The target is ribosome-binding factor A from Alphaproteobacteria.

Target sequence: MVNNFDYKINSKSKNNSTKSQRQLRVGEELRHLISNALLRESFYDQIIENNTITVTEVNVSPDLKNAKVYIMPLGGENKLEVLDSLNKSNGRIKKLISSNINLRQIPKLQFKIDETFEYAKKIENILQKIKK

Starting binder sequence: SREMERAFASFDRLVEEILEGLRRGMNLEQLERAYRFMRRARAEFRRLGRRFLRELRGDPEEQSRVAREFRQRRIGFEVLLNALEEMIEEAQ

Here is the predicted structure of the unmutated complex.
């Protein structure tokens, strides 16, 4: 039931987008390619290797030169360390996806934490303490 | 924008006040008042969100950032509203 409200929120955001068709297509393609790279490739980085990392969204700038890559580490405890490691691995990630994308240039990647549930988690934690 | 930041802060403060009241203990009448107040706040928050996102149609990067800020809080508001509703049922 809570998940139904989450889907409605996401759908509403999509309906108000001013992004071009090309921005949306490149963003989804990058999300797919980066997700596969994180799942299937070695990064020689224990932080990346030891965490399950979900890529939830990729927002590409109108000129297609920059991309914000939102990630959600499973469990959440190492999110800042994971973020730092991903941004330091930027060049390798770009290399790994370059052979599979039809762009003259790959956007500059900036990894960000997907904070979608952080506010709700804070409220849930407080409510748990109140029950005690 | 400054107006948008003030709006976020105002709604965050309301949530914090309700949570503090819950921590101290609320009777049924207080729970029902908090629930109605939070429902009205949610409705206003949705209206402001639509307005701000509309005003930002010319700035897709900022619009996307702001949409994420609104989405994050909407999910939290639903958590708080569900908790209040449950507590009201338990107090009856």
């Amino acid at each position: 039931m809570v998940n139904n409200f989450d889907y409605k929120i996401n759908s509403k955001s999509k309906n108000n987008s001013t992004k071009s068709q090309r921005q949306l297509r490149v963003g989804e393609e990058l999300r797919h390619l980066i997700s596969n790279a994180l799942l299937r490739e070695s990064f020689y980085d224990q932080i990346i290797e030891n965490n399950t990392i979900t890529v939830t969204e990729v927002n590409v700038s109108p000129d297609l030169k920059n991309a914000k890559v939102y990630i959600m580490p499973l469990g959440g405890e190492n999110k800042l360390e994971v973020l730092d490691s991903l941004n330091k691995s930027n060049g390798r990630i770009k290399k790994l996806i370059s052979s599979n994308i039809n762009l003259r240039q790959i956007p500059k990647l900036q990894f960000k934490i997907d904070e979608t549930f952080e506010y709700a988690k804070k409220i849930e934690n407080i409510l748990q303490k109140i029950k005690k | 924008s400054r107006e948008m930041e003030r709006a976020f802060a105002s709604f965050d403060r309301l949530v914090e006040e309700i949570l503090e009241g819950l921590r101290r203990g609320m009777n049924l009448e207080q729970l029902e008042r908090a629930y109605r107040f939070m429902r009205r706040a949610r409705a206003e928050f949705r209206r402001l969100g639509r307005r701000f996102l509309r005003e930002l149609r010319g700035d897709p990067e900022e619009q996307s950032r702001v949409a994420r800020e609104f989405r994050q809080r909407r999910i939290g508001f639903e958590v708080l509203l569900n908790a209040l509703e449950e507590m009201i049922e338990e107090a009856q």

However plausible they seem, the structures and binding effects described here are all predictions, not measurements.

The first round makes the changes R50Q+R68K, and the binder is far less likely to bind, by the model. Its Arg50, in helix 2, has no lasting contact with the target, whereas Arg68, in helix 3, forms salt bridges with the target's Glu57 and Asp114 and rests against Tyr70. The variant cannot be placed reliably. Lysine keeps the charge but lacks arginine's broad guanidinium group, a plausible cause, although the two changes cannot be separated.

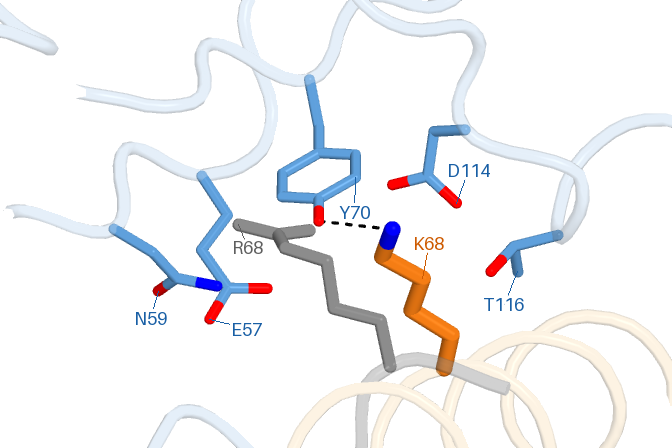
R68K near the target's Glu57, Tyr70 and Asp114, with the old side chain gray, the new one orange and target residues blue. Dashes in these pictures mark polar contacts in a single prediction; some don't hold up in repeat predictions, and the text doesn't count them.

With I75A+V79I, predicted affinity is much lower. In the parent sequence, these helix 3 residues lie against the target's Phe117 and Ile123, respectively; the variant has no dependable binding mode. Alanine may leave Phe117 uncovered, or isoleucine may crowd its site.

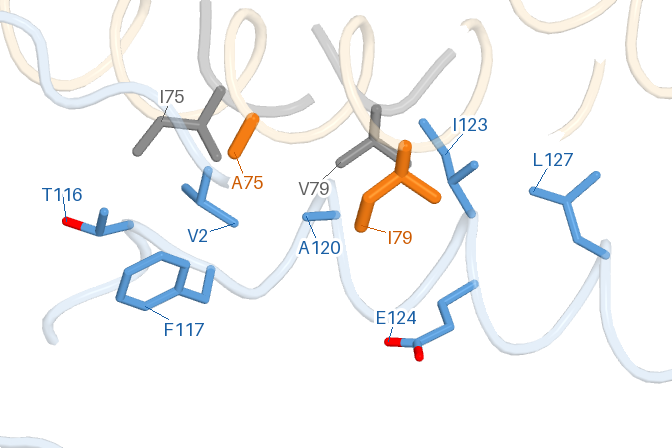
I75A and V79I with the target's Phe117, Ala120 and Ile123.

The modelled interface deteriorates under R23L+L80F. In binder helix 1, Leu23 keeps arginine's contact with the target's Ile130 and adds Ile126, while Phe80 in helix 3 meets Ile123, which leucine only grazed. Yet the binder shifts, and although its Leu22 reaches Ile130, Leu19 and Val79 both lose Ile123. The new hydrophobic contacts seem to come at the expense of established ones.

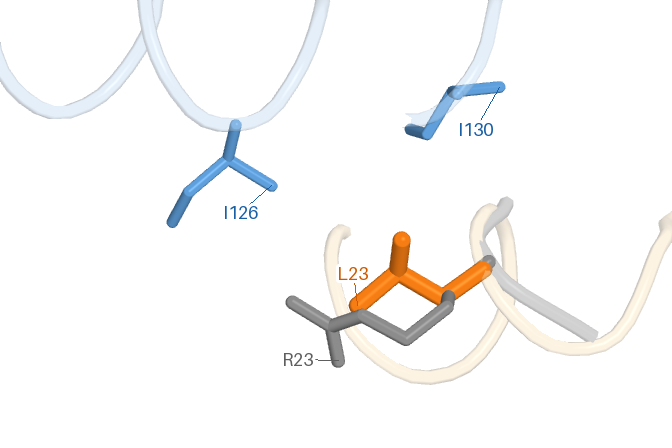
R23L beside the target's Ile126 and Ile130.

The pair R74T+I75M is predicted to be very harmful. The parent's Arg74 merely brushes the target's Ile9, and Ile75 sits against Phe117. No reliable complex emerges for the variant. Methionine preserves the hydrophobic character of position 75, so the contacts offer no clear explanation.

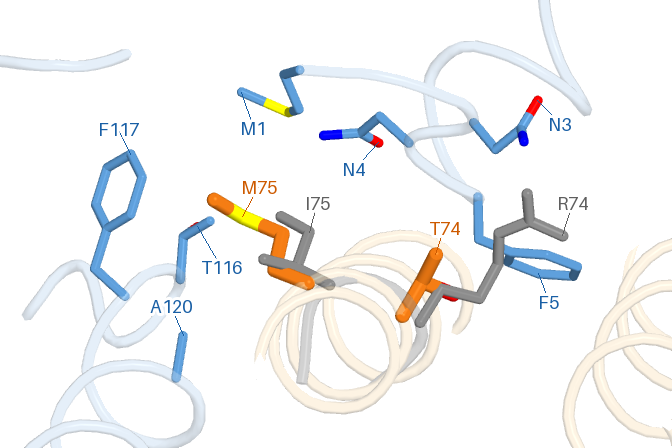
R74T and I75M with the target's Phe5, Thr116 and Phe117.

Next comes S64H, and the modelled interface improves. Ser64, in binder helix 3, makes a hydrogen bond to Asn59 on a target strand. Histidine instead bonds to Glu57 and lays its ring against Asn59 and Tyr70. As the binder repositions, its Arg68 gains a hydrogen bond to Thr116, and its Gln72 one to the backbone of Glu115. A ring that offers both polar bonding and surface coverage appears to suit this site. The variant becomes the parent sequence.

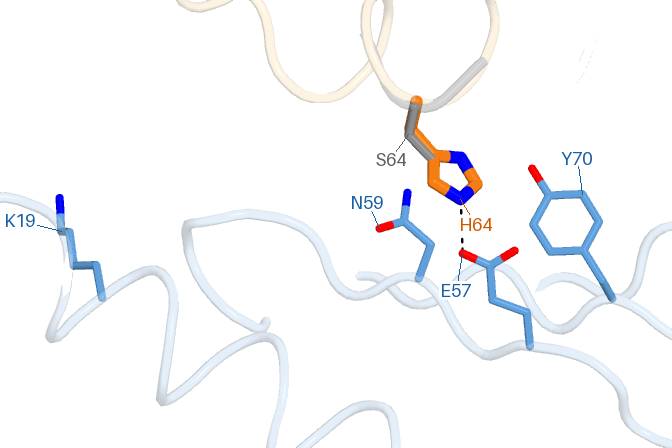
S64H among the target's Glu57, Asn59 and Tyr70.

After L19F+E86P, predicted affinity is far lower. The parent's Leu19 nestles against the target's Ile126 and Leu127, and its Glu86 forms a salt bridge with Lys131. The variant finds no convincing placement. Proline removes that charge and tends to disrupt helices, while phenylalanine may be too bulky; either could be responsible.

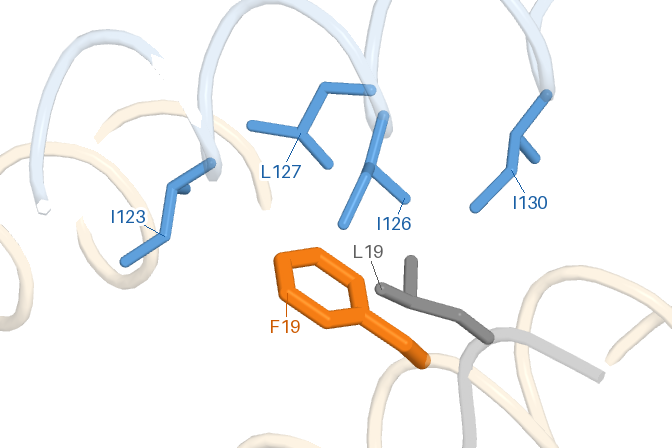
L19F with the target's Ile123, Ile126, Leu127 and Ile130.

R23A makes the binder more likely to bind, by the model. Alanine still touches the target's Ile130, so the long arginine is unnecessary for that contact. The binder's Gln72 loses its hydrogen bond to the Glu115 backbone, and the contacts do not explain the gain. This change is carried forward.

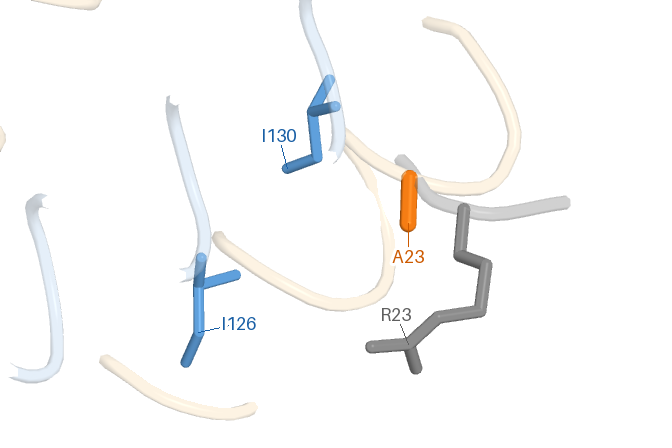
R23A next to the target's Ile126 and Ile130.

The modelled interface deteriorates sharply with V15L+E61F. In the parent sequence, Val15 of helix 1 contacts the target's Ile123, and Glu61 of helix 3 pairs with the target's Lys68. The variant's position is left uncertain. Phenylalanine cannot sustain the salt bridge, and leucine may fit less well than valine, but neither is tested alone.

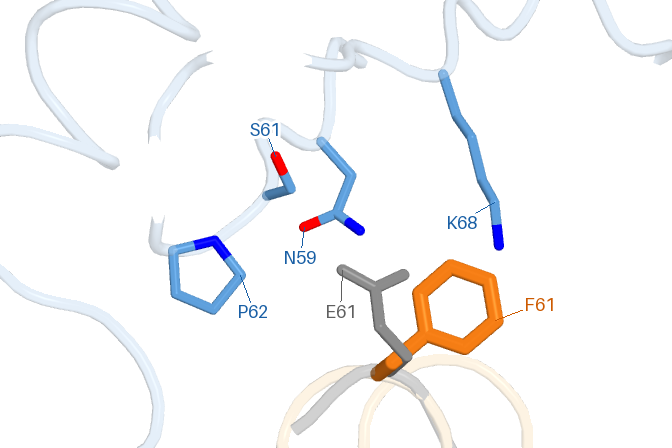
E61F near the target's Asn59 and Lys68, with the variant overlaid on the parent complex.

On its own, R68S is predicted to be very harmful. The binder's Arg68 engages the target's Glu57 and Asp114 through salt bridges, Thr116 through a hydrogen bond and Tyr70 through packing. Serine holds none of these. The binder also moves, separating its His64 from Asn59 and its Gln72 from Tyr119. Arginine thus appears to anchor its neighbors as well as to complement an acidic patch.

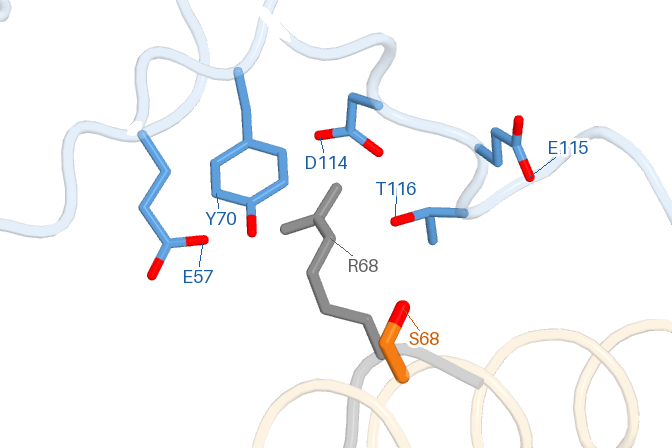
R68S with the target's Glu57, Tyr70, Asp114 and Thr116.

A23E is predicted to be harmless, though it brings no benefit. Glutamate touches the target's Ile130 just as alanine does, suggesting that this contact needs only the base of the side chain. The parent sequence keeps Ala23.

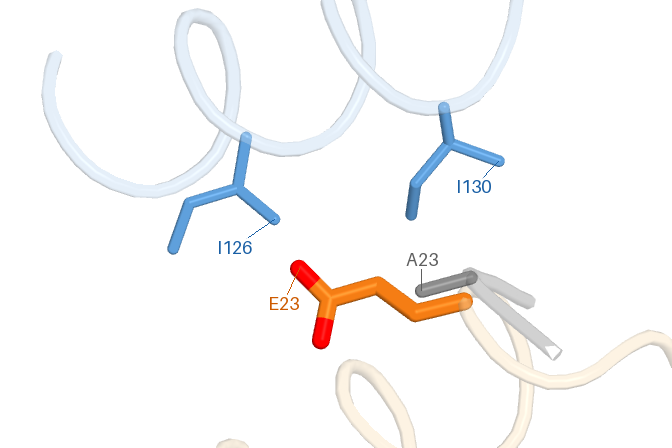
A23E alongside the target's Ile126 and Ile130.

With V15F+R68N, the binder is much less likely to bind, by the model. No trustworthy arrangement replaces the one in which its Val15 meets the target's Ile123 and its Arg68 bridges Glu57 and Asp114. Asparagine, like serine, is short and uncharged, which could account for the result, though the large ring at position 15 may contribute.

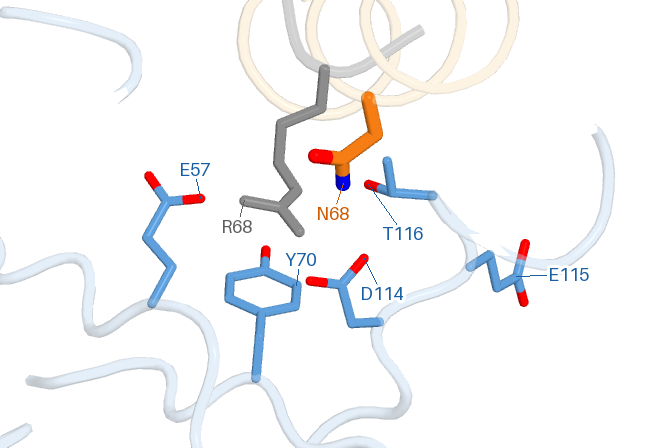
R68N facing the target's Glu57, Asp114 and Thr116.

For R68L+L80I, predicted affinity is far lower, and the complex is poorly defined. Leucine can supply neither the salt bridges nor the hydrogen bond of the binder's Arg68. Since Leu80 only skims the target's Ile123, the arginine is the likelier cause, but this round does not isolate it.

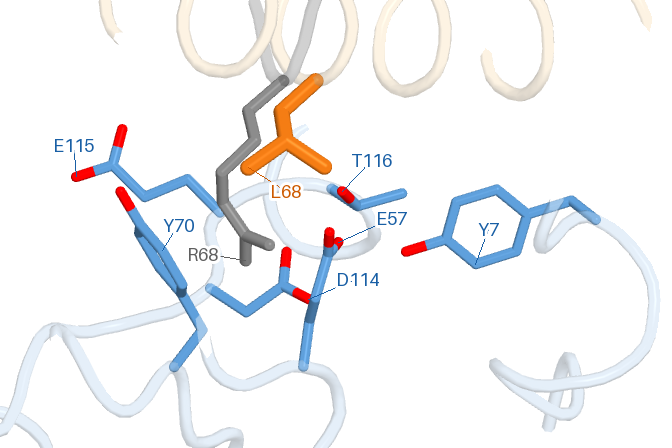
R68L near the target's Glu57, Tyr70 and Asp114.

Combining V15T+R57N makes the modelled interface deteriorate severely. The binder's Arg57, in a loop, has no persistent target contact at this stage, while Val15 leans on the target's Ile123. The variant has no settled placement. Threonine resembles valine in shape but brings a hydroxyl to a hydrophobic contact, a possible cost that cannot be separated from the loop change.

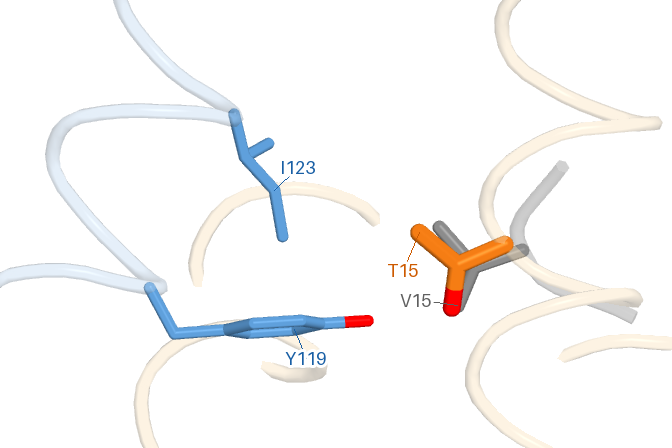
V15T beside the target's Tyr119 and Ile123.

The single change L80K is predicted to be highly harmful. Although the binder's Leu80 has only marginal contact with the target's Ile123, the lysine variant cannot be positioned with any certainty. A charge may be unwelcome beside this hydrophobic surface, or leucine may support the binder's own fold. Slight contact evidently does not make a position free to vary.

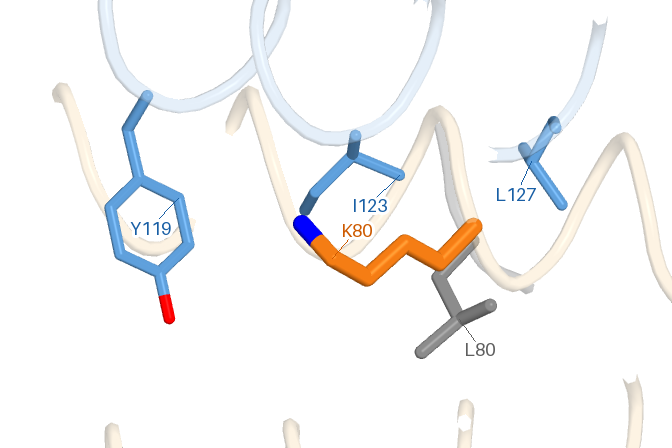
L80K with the target's Tyr119, Ile123 and Leu127, the variant being overlaid on the parent complex.

With Q63Y+I75L, predicted affinity is higher. In binder helix 3, Tyr63 trades glutamine's hydrogen bond to the target's Thr18 for packing against Leu24, and Leu75 retains the contact with Phe117. The binder shifts so that its Arg57 meets Leu24, its Pro60 meets Ser20, and its Gly58 backbone hydrogen-bonds to Ser20. Meanwhile, its Asp12 loses Tyr119 and its Val15 draws away from Ile123. Engaging the target helix around Leu24 seems to outweigh these losses, though neither change can take sole credit. Both enter the parent sequence.

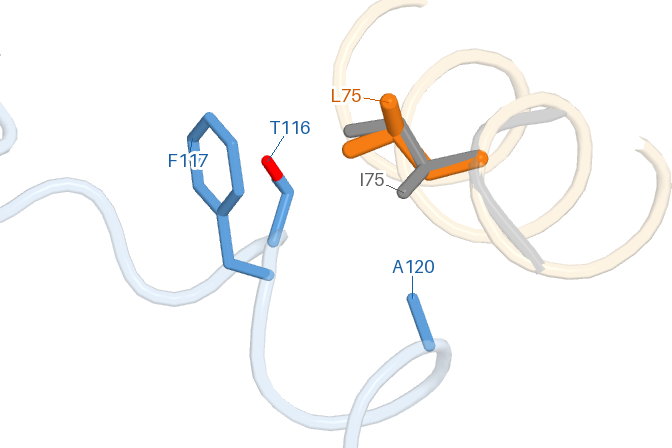
I75L with the target's Thr116, Phe117 and Ala120, the previous binder being overlaid on the new complex.

V79F+E86R leaves the binder far less likely to bind, by the model. Its Val79 fits against the target's Ala120, Ile123 and Glu124; phenylalanine reaches Phe117 but gives up Ile123. Arg86 replaces the salt bridge to the target's Lys131 with a close approach of positive charges, and the binder's Arg71 loses a hydrogen bond to Thr116. Repulsion and altered packing may both contribute.

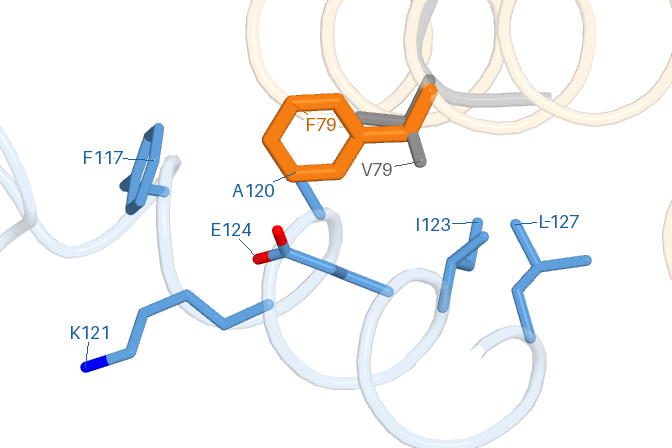
V79F among the target's Phe117, Ala120, Ile123 and Glu124.

Under V15Y, the modelled interface deteriorates greatly. The binder's Val15 now only just reaches the target's Tyr119 and Ile123, yet tyrosine leaves no credible bound arrangement. Its ring may be too large for the space, or its hydroxyl ill suited to hydrophobic surroundings, consistent with the earlier variants that were larger or more polar here.

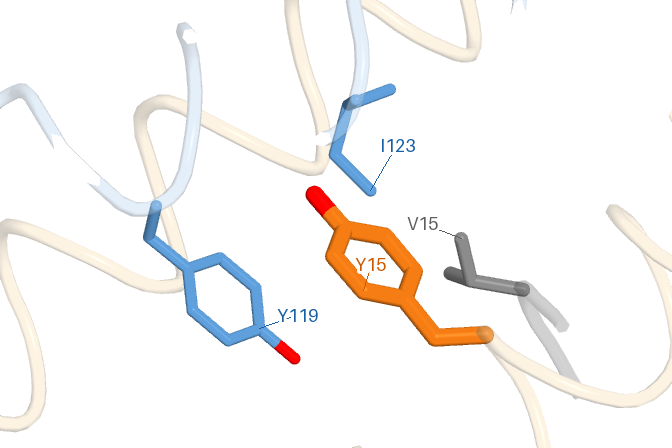
V15Y close to the target's Tyr119 and Ile123.

The combination R46E+L75M is predicted to be helpful. Position 46, in binder helix 2, makes no sustained target contact with either residue. Met75 keeps leucine's contact with the target's Phe117 and extends to Met72 and Thr116, although the binder's Arg71 loses its hydrogen bond to Thr116. The flexible methionine may fill this site better, but an indirect effect of Glu46 remains possible. Its earlier showing with R74T suggests that context matters. Both changes are kept.

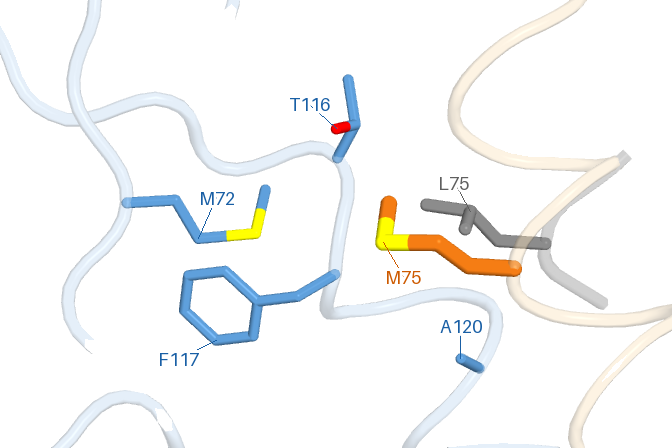
L75M with the target's Met72, Thr116 and Phe117.

R68P+V79L gives a much lower predicted affinity. In the parent sequence, Arg68 pairs with the target's Glu57 and lies against Thr116, while Val79 contacts Ile123 and Glu124. The variant yields no dependable complex. Proline removes the charge and probably distorts helix 3, so little can be concluded about leucine at position 79.

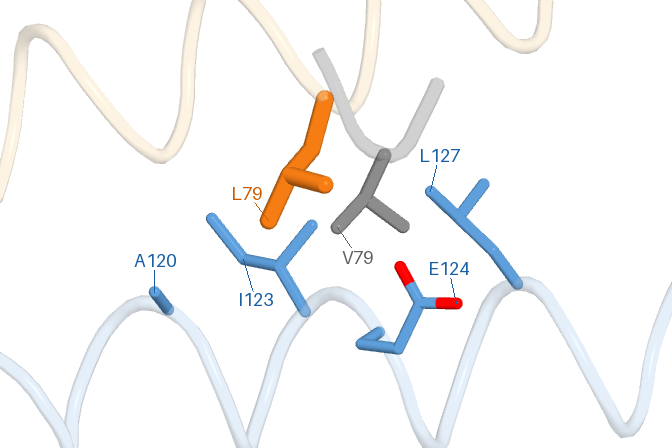
V79L beside the target's Ala120, Ile123, Glu124 and Leu127.

The best design overall is the one produced by R46E+L75M, which differs from the start by R23A+R46E+Q63Y+S64H+I75M. It is far more likely to bind than the starting sequence, by the model, and its interface is predicted with confidence.

Final binder sequence: SREMERAFASFDRLVEEILEGLARGMNLEQLERAYRFMRRARAEFERLGRRFLRELRGDPEEYHRVAREFRQRRMGFEVLLNALEEMIEEAQ

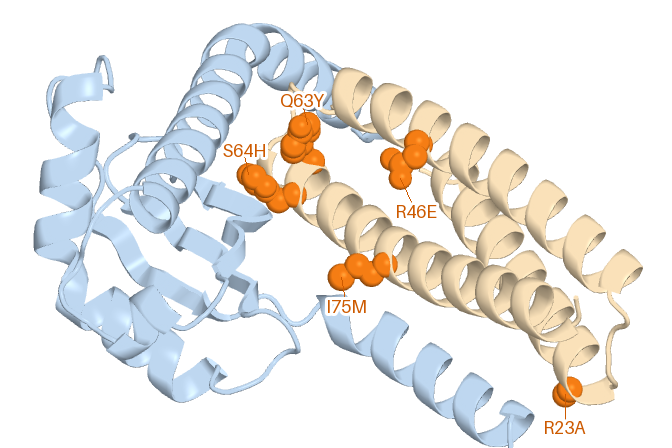
The final complex, with the target pale blue, the binder pale orange and side chains that differ from the start shown as orange spheres.

The predictions favor a binder that combines charge complementarity with closely fitted hydrophobic packing. At the target's acidic patch, they favor arginine at binder position 68, paired with Glu57, alongside Arg71, which bridges Glu57 and Asp114. Histidine at position 64 adds a hydrogen bond to Glu57 and covers Asn59 and Leu24. Nearby, the binder's Tyr63, Pro60 and Arg57 gather around the target's Leu24, and the Gly58 backbone bonds to Ser20.

Along the target's C-terminal helix, the predictions favor mostly aliphatic side chains on the binder: methionine at position 75 against Phe117, valine at 79 against Ile123, leucine at 19 against Ile126 and Leu127, and alanine at 83 against Leu127. The binder's Gln72 lies on Thr116 and Tyr119, and its Glu86 provides a negative partner for Lys131. Its Leu22 and position 23 cover Ile130, with alanine or glutamate serving about equally at 23.

The clearest things to avoid, according to single changes, are serine in place of the binder's Arg68, lysine at 80 and tyrosine at 15. Paired changes argue more tentatively against other replacements for Arg68, larger residues at 19 and 79, a positive charge facing the target's Lys131, and proline within helix 3 at positions 68 or 86.